Nanobody recognition of an ArsR family regulator from Thermococcus

The target is a transcriptional regulator of the ArsR family from Thermococcus, and the sequence used here may represent a single domain of the protein.

Target sequence: MKSIRVMKALEDGPKTIEEIAETTKLPKMEVRRYLLRFLEQGKIESYQKDGKLFWKIREKDEAEEEFKYI

The binder is a nanobody (VHH) of 125 residues, numbered sequentially along the chain rather than by an antibody scheme.

Starting nanobody: DVQLVESGGGLVQPGGSLRLSCAASGRTFSTYSMGWFRQAPGKEREFVVAITSDGGTIDAVSLEGRFTISRDNAKNTVYLQINSLRPEDTAVYYCASDDTNYLHLLEHELMYAYWGQGTLVTVSS

Predicted structure:
């Protein structure tokens, strides 16, 4: 269930790892392991903004939407 | 939060040397690990070198020891000394930081919560 807490922390928008750890009450290294697993599974992605690394739930792009109609 | 600002980039001749600086502000610098990454045009960003808060270092083996990191905790600054510059060292160099002190994990860019804007190093051919 701890991995679900990490995913739920991202449902209301992108967060830094420190924000996720604070929200979930989990150690930062444990959060990092879940994030890397979700990244490998294609469920989340990372990006940089304002000098920080953010994590977010992956959004489908236009190419993926086009394949839906084939 | 930590803010990082790189400086010292510019145009240099092959065989030359250059020292880059990364000034840190916000939180106490002395407890953070610091890393240097670089991105050449059209390439993925790659690891260069990192230093832990207690002074342990790790560097990319492919760079043949030409890149040396040091830190000055009194000035909240980390340095990258680049020797024997080659045209392939042309890149934007980024400073990054995190409070993780597991040295081998510092090779991975996703371990770093904070990033600078980068400084451009151009080695003339």
């Amino acid at each position: 269930m701890k991995s679900i807490r990490v995913m739920k922390a991202l449902e209301d928008g992108p967060k830094t790892i420190e924000e996720i750890a604070e929200t979930t009450k989990l150690p930062k290294m444990e959060v990092r392991r879940y994030l890397l697993r979700f990244l490998e599974q294609g469920k989340i992605e990372s990006y940089q903004k304002d000098g920080k690394l953010f994590w977010k739930i992956r959004e489908k792009d236009e190419a993926e939407e086009e394949f839906k109609y084939i | 939060d930590v803010q990082l600002v790189e400086s010292g980039g510019g145009l240099v001749q092959p065989g030359g040397s250059l020292r880059l600086s990364c000034a840190a502000s916000g939180r106490t610098f002395s407890t953070y690990s610091m890393g240097w990454f670089r991105q050449a045009p059209g390439k993925e960003r790659e690891f260069v070198v990192a230093i832990t808060s207690d002074g342990g270092t790790i560097d990319a083996v492919s760079l043949e020891g030409r890149f040396t990191i040091s830190r000055d905790n009194a000035k909240n600054t980390v340095y990258l000394q680049i020797n024997s510059l080659r045209p392939e060292d042309t890149a934007v160099y980024y400073c990054a930081s995190d409070d993780t002190n597991y040295l081998h994990l510092l090779e991975h860019e996703l371990m770093y919560a904070y990033w600078g804007q980068g400084t451009l190093v151009t080695v003339s051919s």

The site on the target spans helices and strands. The helices contribute Ile17, Lys28, Met29, Arg32, Leu35 and Leu36, the strands contribute Ser46, Gln48, Lys52, Leu53 and Trp55, and Gly51 lies in a loop. Every structure and binding outcome described here is a computed prediction, not a measurement.

The starting nanobody meets this surface mainly through CDR3. In addition, its framework Asp1 forms a salt bridge with target Lys52, its CDR1 Arg27 forms one with target Glu18, and its framework Trp115 makes a backbone hydrogen bond with target Gly51. Each candidate is made from, and compared with, the parent, meaning the best design so far. All swaps are in the nanobody and lie in CDR3 unless noted.

Candidate 1. Glu107 to Leu is paired with Met111 to Trp. Glu107 has no lasting contact with the target, while Met111 lies against target Arg32 and hydrogen-bonds to it through the backbone. The candidate is predicted to bind much worse, and the parent stays. Leu107 remains out of contact, while Trp111 keeps the old interactions and also reaches target Met29 and Leu36. These contacts do not explain the loss, but they show that touching more of the target need not improve a design.

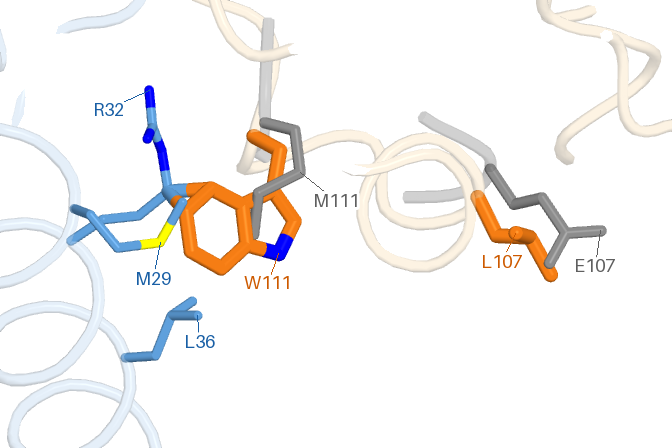
Met111 to Trp and Glu107 to Leu with target Met29, Arg32 and Leu36; in the close-ups, old side chains are gray, new ones orange and target residues blue. In every panel, a dashed line is a polar contact in that particular model; the discussion ignores those that don't recur across predictions.

Candidate 2. Tyr32 to His, in CDR1, accompanies Tyr114 to Arg. Nanobody Tyr32 makes no regular contact, whereas Tyr114 rests against target Glu18 and Lys52 and hydrogen-bonds to Glu18. The predicted effect is strongly negative, and no reliable binding arrangement emerges. A plausible cause is that arginine removes an aromatic face and brings positive charge beside Lys52, although His32 may contribute.

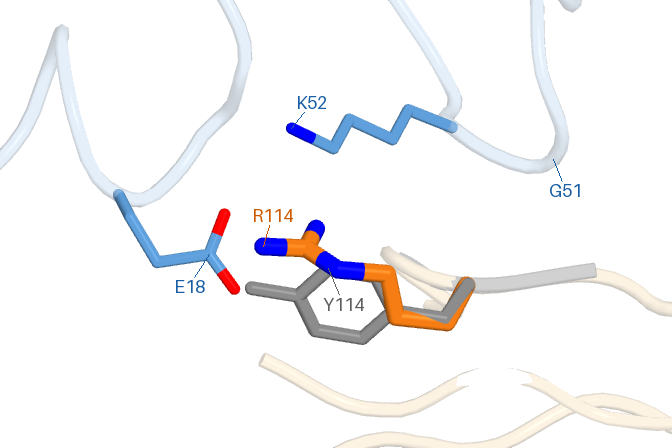
Tyr114 to Arg with target Glu18, Gly51 and Lys52.

Candidate 3. The swaps are Asp99 to Leu and Leu105 to Gly. Asp99 forms a salt bridge with target Lys28, and Leu105 has no persistent partner on the target. The calculation heavily disfavors the pair and cannot place the nanobody with confidence. Leucine cannot pair with a lysine's charge, and glycine may loosen the loop, so either swap could be responsible.

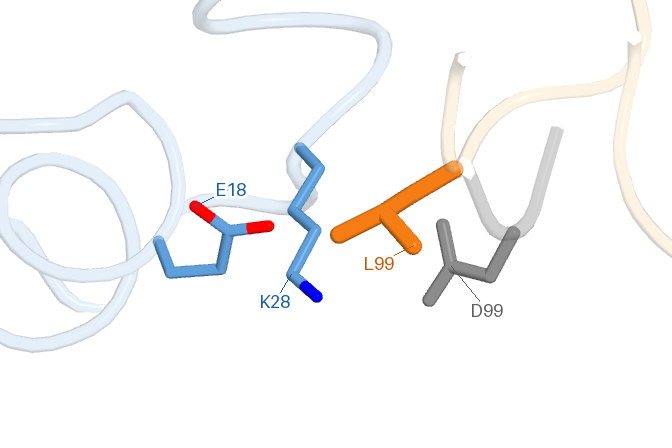
Asp99 to Leu with target Glu18 and Lys28.

Candidate 4. Leu110 to Ile comes with Met111 to Phe. Leu110 sits against target Leu36, Leu53 and Trp55, and Met111 against Arg32. Predicted binding is essentially unchanged, so the parent is retained. Ile110 trades Leu53 for Leu35 and Arg32, taking up a backbone hydrogen bond to the arginine, while Phe111 loses that bond and covers Met29, Arg32 and Leu36. Elsewhere, nanobody Gly116 gains a hydrogen bond to target Gln48, but Asp98 loses a salt bridge to target Lys28 and some peripheral packing disappears. Gains and losses appear to cancel.

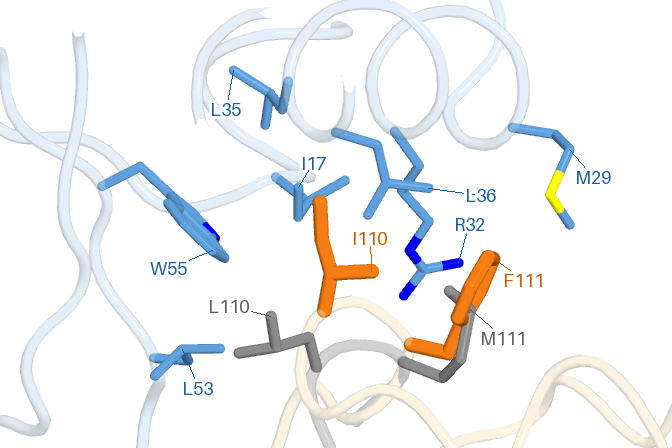
Leu110 to Ile and Met111 to Phe with target Ile17, Met29, Arg32, Leu35, Leu36, Leu53 and Trp55.

Candidate 5. Tyr102 to His is combined with Leu105 to Gln. Of the old residues, only Tyr102 holds a contact, lying on target Met29. The predicted effect is neutral, and the swaps are not kept. His102 still rests on Met29, and Gln105 just grazes it. One ring seems able to stand in for another at this part of the site.

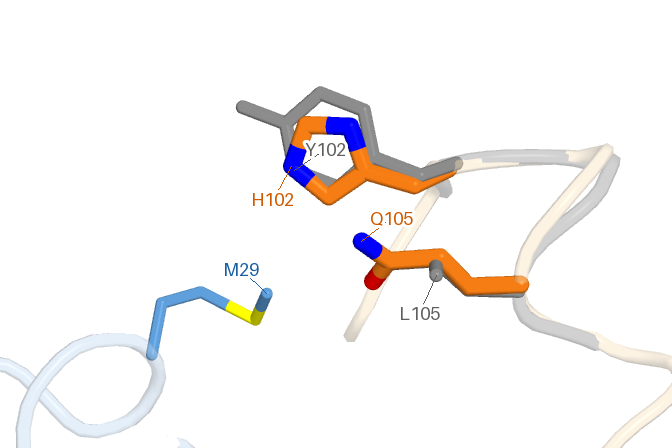
Tyr102 to His and Leu105 to Gln with target Met29.

Candidate 6. Here the swaps are Thr100 to Ile and Leu110 to Ser. Thr100 only brushes target Met29 and Arg32, while Leu110 occupies the nonpolar patch of Leu36, Leu53 and Trp55. The pair is predicted to destabilize the complex severely, leaving its geometry uncertain. A small, polar serine probably covers that patch poorly, though its effect cannot be separated from that of Ile100.

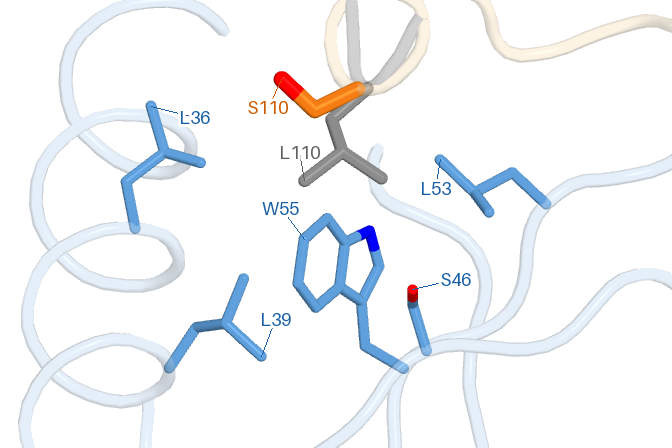
Leu110 to Ser, overlaid on the parent's pose, with target Leu36, Leu39, Ser46, Leu53 and Trp55.

Candidate 7. Met111 to Phe is joined by Ala113 to Glu. Met111 contacts target Arg32, and the backbone of Ala113 hydrogen-bonds to that of target Leu53. The swaps are predicted to diminish binding greatly, and no dependable model of the complex results. Since Phe111 is tolerated in candidate 4, albeit beside Ile110, suspicion falls on Glu113, which would put a carboxylate near the target's nonpolar Ile17 and acidic Glu18.

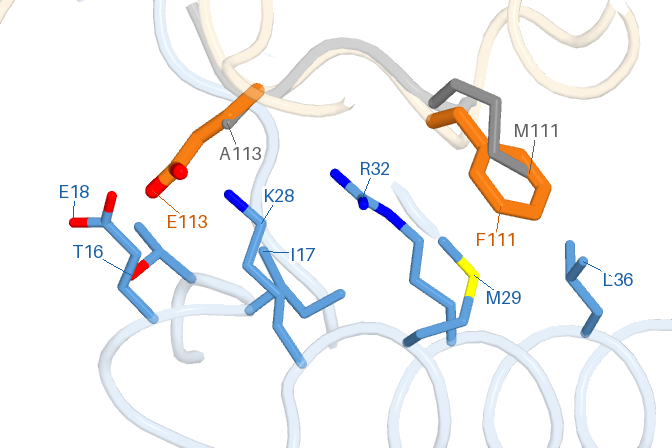
Ala113 to Glu and Met111 to Phe with target Thr16, Ile17, Glu18, Lys28, Met29, Arg32 and Leu36.

Candidate 8. Ala113 to Asp and Tyr114 to Asp alter adjacent residues. The alanine pairs with the backbone of target Leu53, and the tyrosine contacts target Glu18 and Lys52. This candidate is predicted to bind far worse and finds no convincing placement. The aspartates may be repelled by Glu18, and neither replaces the tyrosine's ring. Basic residues nearby on the target do not seem sufficient to make acids welcome here.

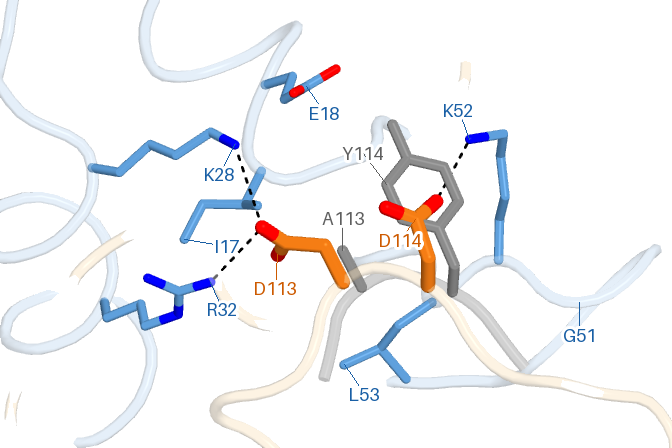
Ala113 to Asp and Tyr114 to Asp with target Ile17, Glu18, Lys28, Arg32, Gly51, Lys52 and Leu53.

Candidate 9. Leu110 to Val is paired with Ala113 to Val. Leu110 contacts target Leu36, Leu53 and Trp55, and Ala113 makes the backbone bond to Leu53. The candidate is predicted to bind better and becomes the parent. Val110 nestles against Arg32, Leu35 and Trp55, with a backbone hydrogen bond to Arg32, while Val113 preserves the bond to Leu53. New contacts link nanobody Tyr94 to target Gln48, His108 to target Leu36 and Glu109 to target Ser46. Asp98 gives up its bridge to target Lys28, and Asp1 no longer packs against target Lys52 or sits near the like charge of Glu18. The shorter side chain at 110 may let the loop settle closer, and valine suits a strand-like backbone at 113, but neither swap can be credited alone.

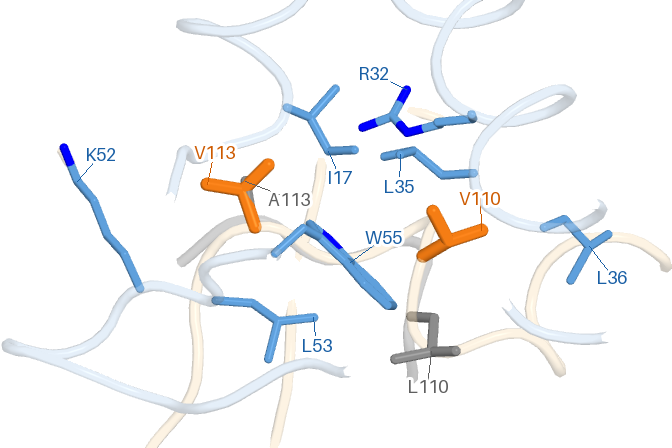
Leu110 to Val and Ala113 to Val with target Ile17, Arg32, Leu35, Leu36, Lys52, Leu53 and Trp55.

Candidate 10. Asp98 to Tyr and Tyr114 to Phe are made in the two-valine parent, where Asp98 forms a salt bridge with target Arg32 and Tyr114 leans on target Lys52. The predicted effect is large and negative, so neither is kept. The nanobody binds in a different orientation, with Tyr98 against Arg32 and Leu36 and Phe114 out of steady contact. Losing the charge pair may remove an anchor for the original arrangement, although the missing hydroxyl at 114 could also matter.

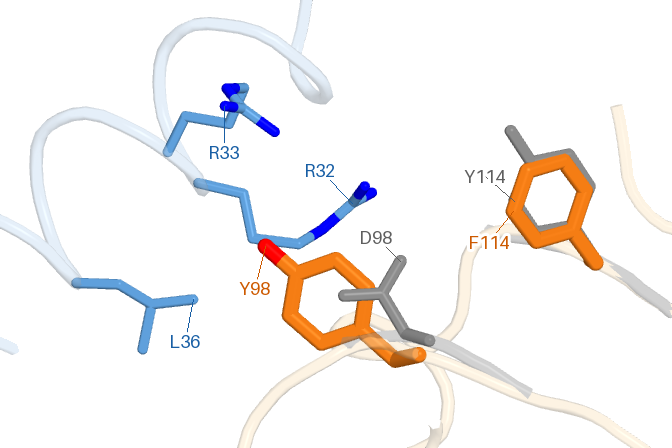
Asp98 to Tyr and Tyr114 to Phe, with the parent overlaid on the new pose, near target Arg32, Arg33 and Leu36.

Candidate 11. Asp99 to Asn accompanies Tyr112 to Trp. Asp99 pairs with target Lys28, and Tyr112 makes only glancing contact with target Leu53. The calculation strongly disfavors this combination. Asn99 merely skims target Arg32, and Trp112 finds no stable partner. The Asp1 bridge to target Lys52 and the packing of Val110 on Arg32 also disappear. Asparagine keeps the shape of aspartate without its charge, which suggests that the charge matters, though the bulkier Trp112 may also disturb the loop.

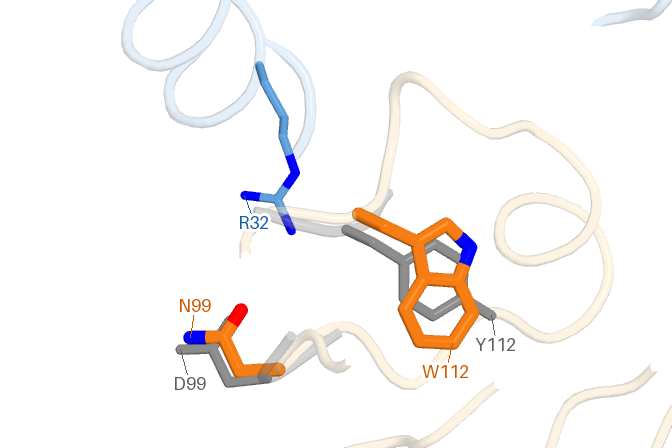
Asp99 to Asn and Tyr112 to Trp, with the parent overlaid on the new pose, near target Arg32.

Candidate 12. The swaps are Tyr102 to Arg and Met111 to Leu. In the parent both residues lie on target Met29, and Met111 also packs against and hydrogen-bonds to Arg32. Together they are predicted to diminish binding sharply. Leu111 keeps the Arg32 interactions, but neither new residue covers Met29, and Arg102 comes close to target Arg33. Asp98 regains its bridge to target Lys28, yet Asp99 approaches target Glu18 and Val110 loses its hydrogen bond. Charge repulsion and an uncovered methionine are the likely costs.

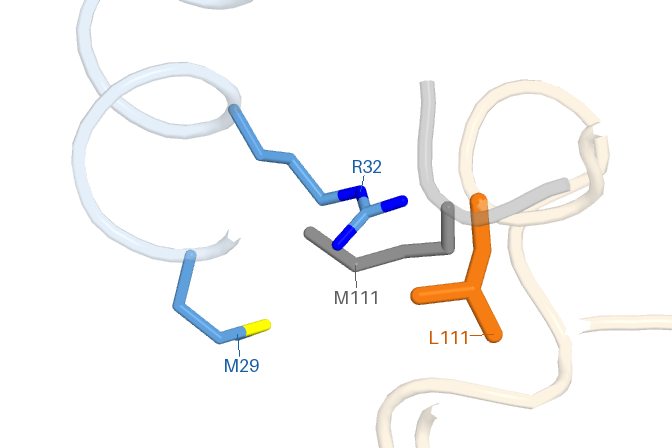
Met111 to Leu with target Met29 and Arg32.

Candidate 13. Val110 to Gly is combined with Val113 to Ile. Val110 contacts target Arg32, Leu35 and Trp55, and Val113 pairs with the backbone of target Leu53. The swaps are predicted to destabilize the complex greatly, and the nanobody's position becomes ill defined. As with serine in candidate 6, the likely problem is a poorly filled nonpolar patch, though crowding by Ile113 is not excluded.

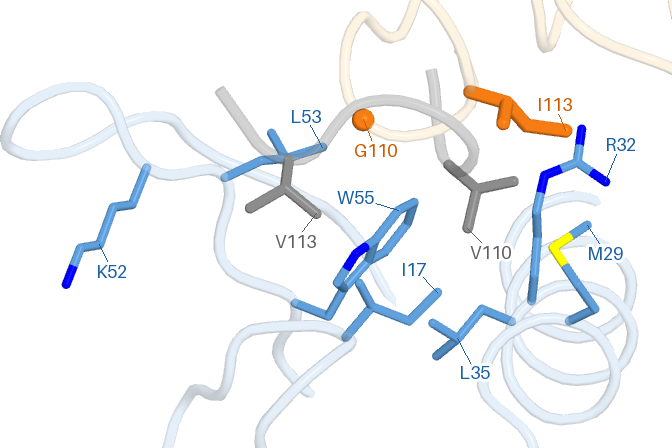
Val110 to Gly and Val113 to Ile with target Ile17, Met29, Arg32, Leu35, Lys52, Leu53 and Trp55.

Candidate 14. Leu105 to Met comes with Glu109 to Met. Leu105 scarcely reaches target Met29, and Glu109 hydrogen-bonds to target Ser46. The pair is predicted to boost binding, and this candidate becomes the parent. Met105 now packs against Met29, and Met109 exchanges the hydrogen bond for contact with target Leu53. Val110 adds target Leu36 and Val113 adds target Lys52, while Tyr94 leaves target Gln48 and Met111 loses its hydrogen bond to Arg32. Flexible nonpolar side chains seem to extend coverage on both the helix and the strand, although their separate shares are unknown.

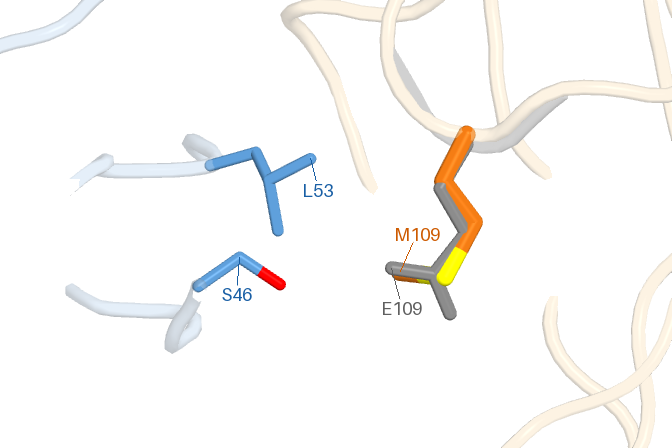
Glu109 to Met with target Ser46 and Leu53.

Candidate 15. Asn101 to Pro is paired with Val113 to Glu. Asn101 has no regular target contact, whereas Val113 lies against target Ile17 and Lys52 and bonds to the backbone of Leu53. The candidate is predicted to bind worse and is set aside. Pro101 stays clear of the target. Glu113 keeps the backbone bond but loses the packing, sits near target Glu18, and forms a salt bridge with target Lys28 as Asp99 loses its own. The new bridge thus appears only to replace an existing one, at the price of repulsion, and proline may also strain the loop.

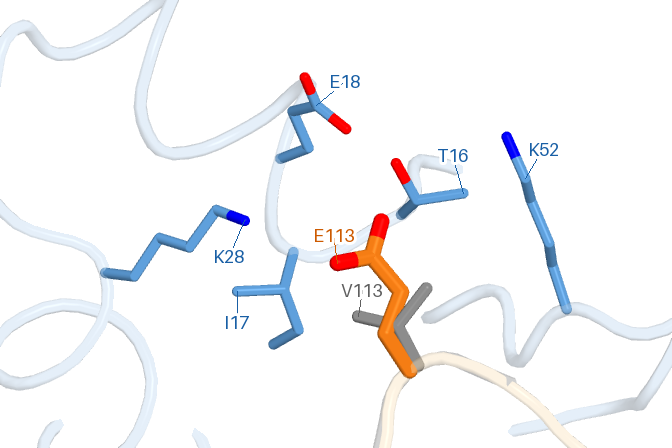
Val113 to Glu with target Thr16, Ile17, Glu18, Lys28 and Lys52.

Candidate 16. Asp99 to Glu accompanies Tyr114 to Phe. Asp99 pairs with target Lys28, and Tyr114 rests on target Lys52. The predicted effect is negative, and the parent stands. Both new residues keep these contacts, but Met105 slips off target Met29 and Val113 off Lys52. The longer acid or the missing hydroxyl may shift the loop slightly, and the contacts do not reveal which.

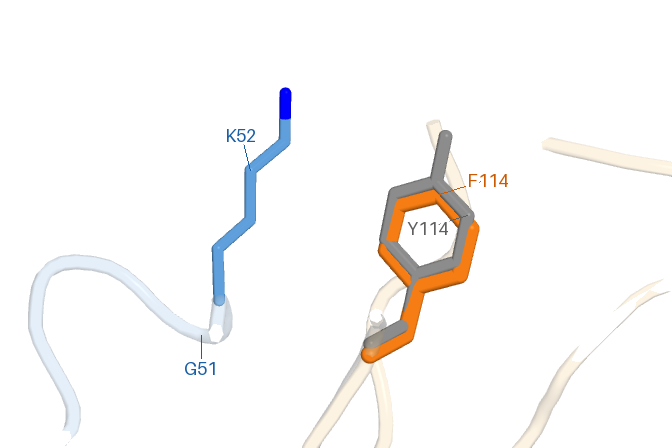
Tyr114 to Phe with target Gly51 and Lys52.

The best design overall is candidate 14, carrying Leu105 to Met, Glu109 to Met, Leu110 to Val and Ala113 to Val. It is predicted to bind much better than the starting nanobody, and its interface is modelled with confidence.

Final nanobody: DVQLVESGGGLVQPGGSLRLSCAASGRTFSTYSMGWFRQAPGKEREFVVAITSDGGTIDAVSLEGRFTISRDNAKNTVYLQINSLRPEDTAVYYCASDDTNYLHMLEHMVMYVYWGQGTLVTVSS

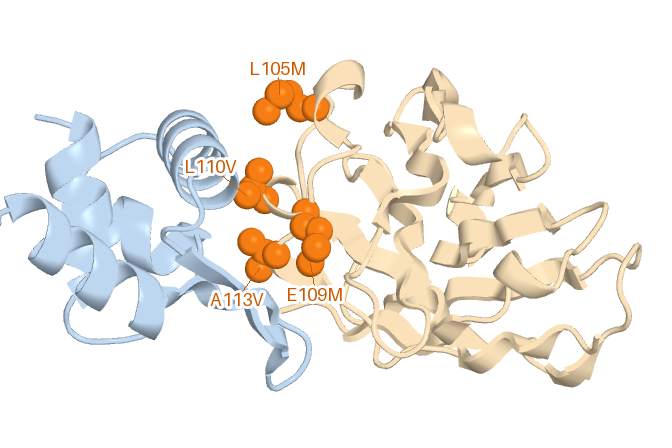
The final complex, with the target pale blue, the nanobody pale orange and the side chains that differ from the start as orange spheres.

The predictions favor a CDR3 that covers the target's nonpolar surface while pairing acids with its basic helix. Position 110 is central and calls for a branched aliphatic side chain against target Arg32, Leu35, Leu36 and Trp55, with valine in the best design. Valine at 113 covers target Ile17 and Lys52 while its backbone pairs with Leu53, and framework Trp115 continues the backbone pairing at target Gly51. A ring at 102 and methionines at 105 and 111 cover target Met29, and methionine at 109 covers Leu53. Aspartates at 98 and 99 are best kept for target Arg32 and Lys28, as is tyrosine at 114 for Lys52.

The calculations disfavor candidates with serine or glycine at 110, an acid at 113, a charge at 114, arginine at 102, or an uncharged residue at 98 or 99. Because every candidate carries a pair of swaps, these preferences are inferences, best supported where different pairings agree.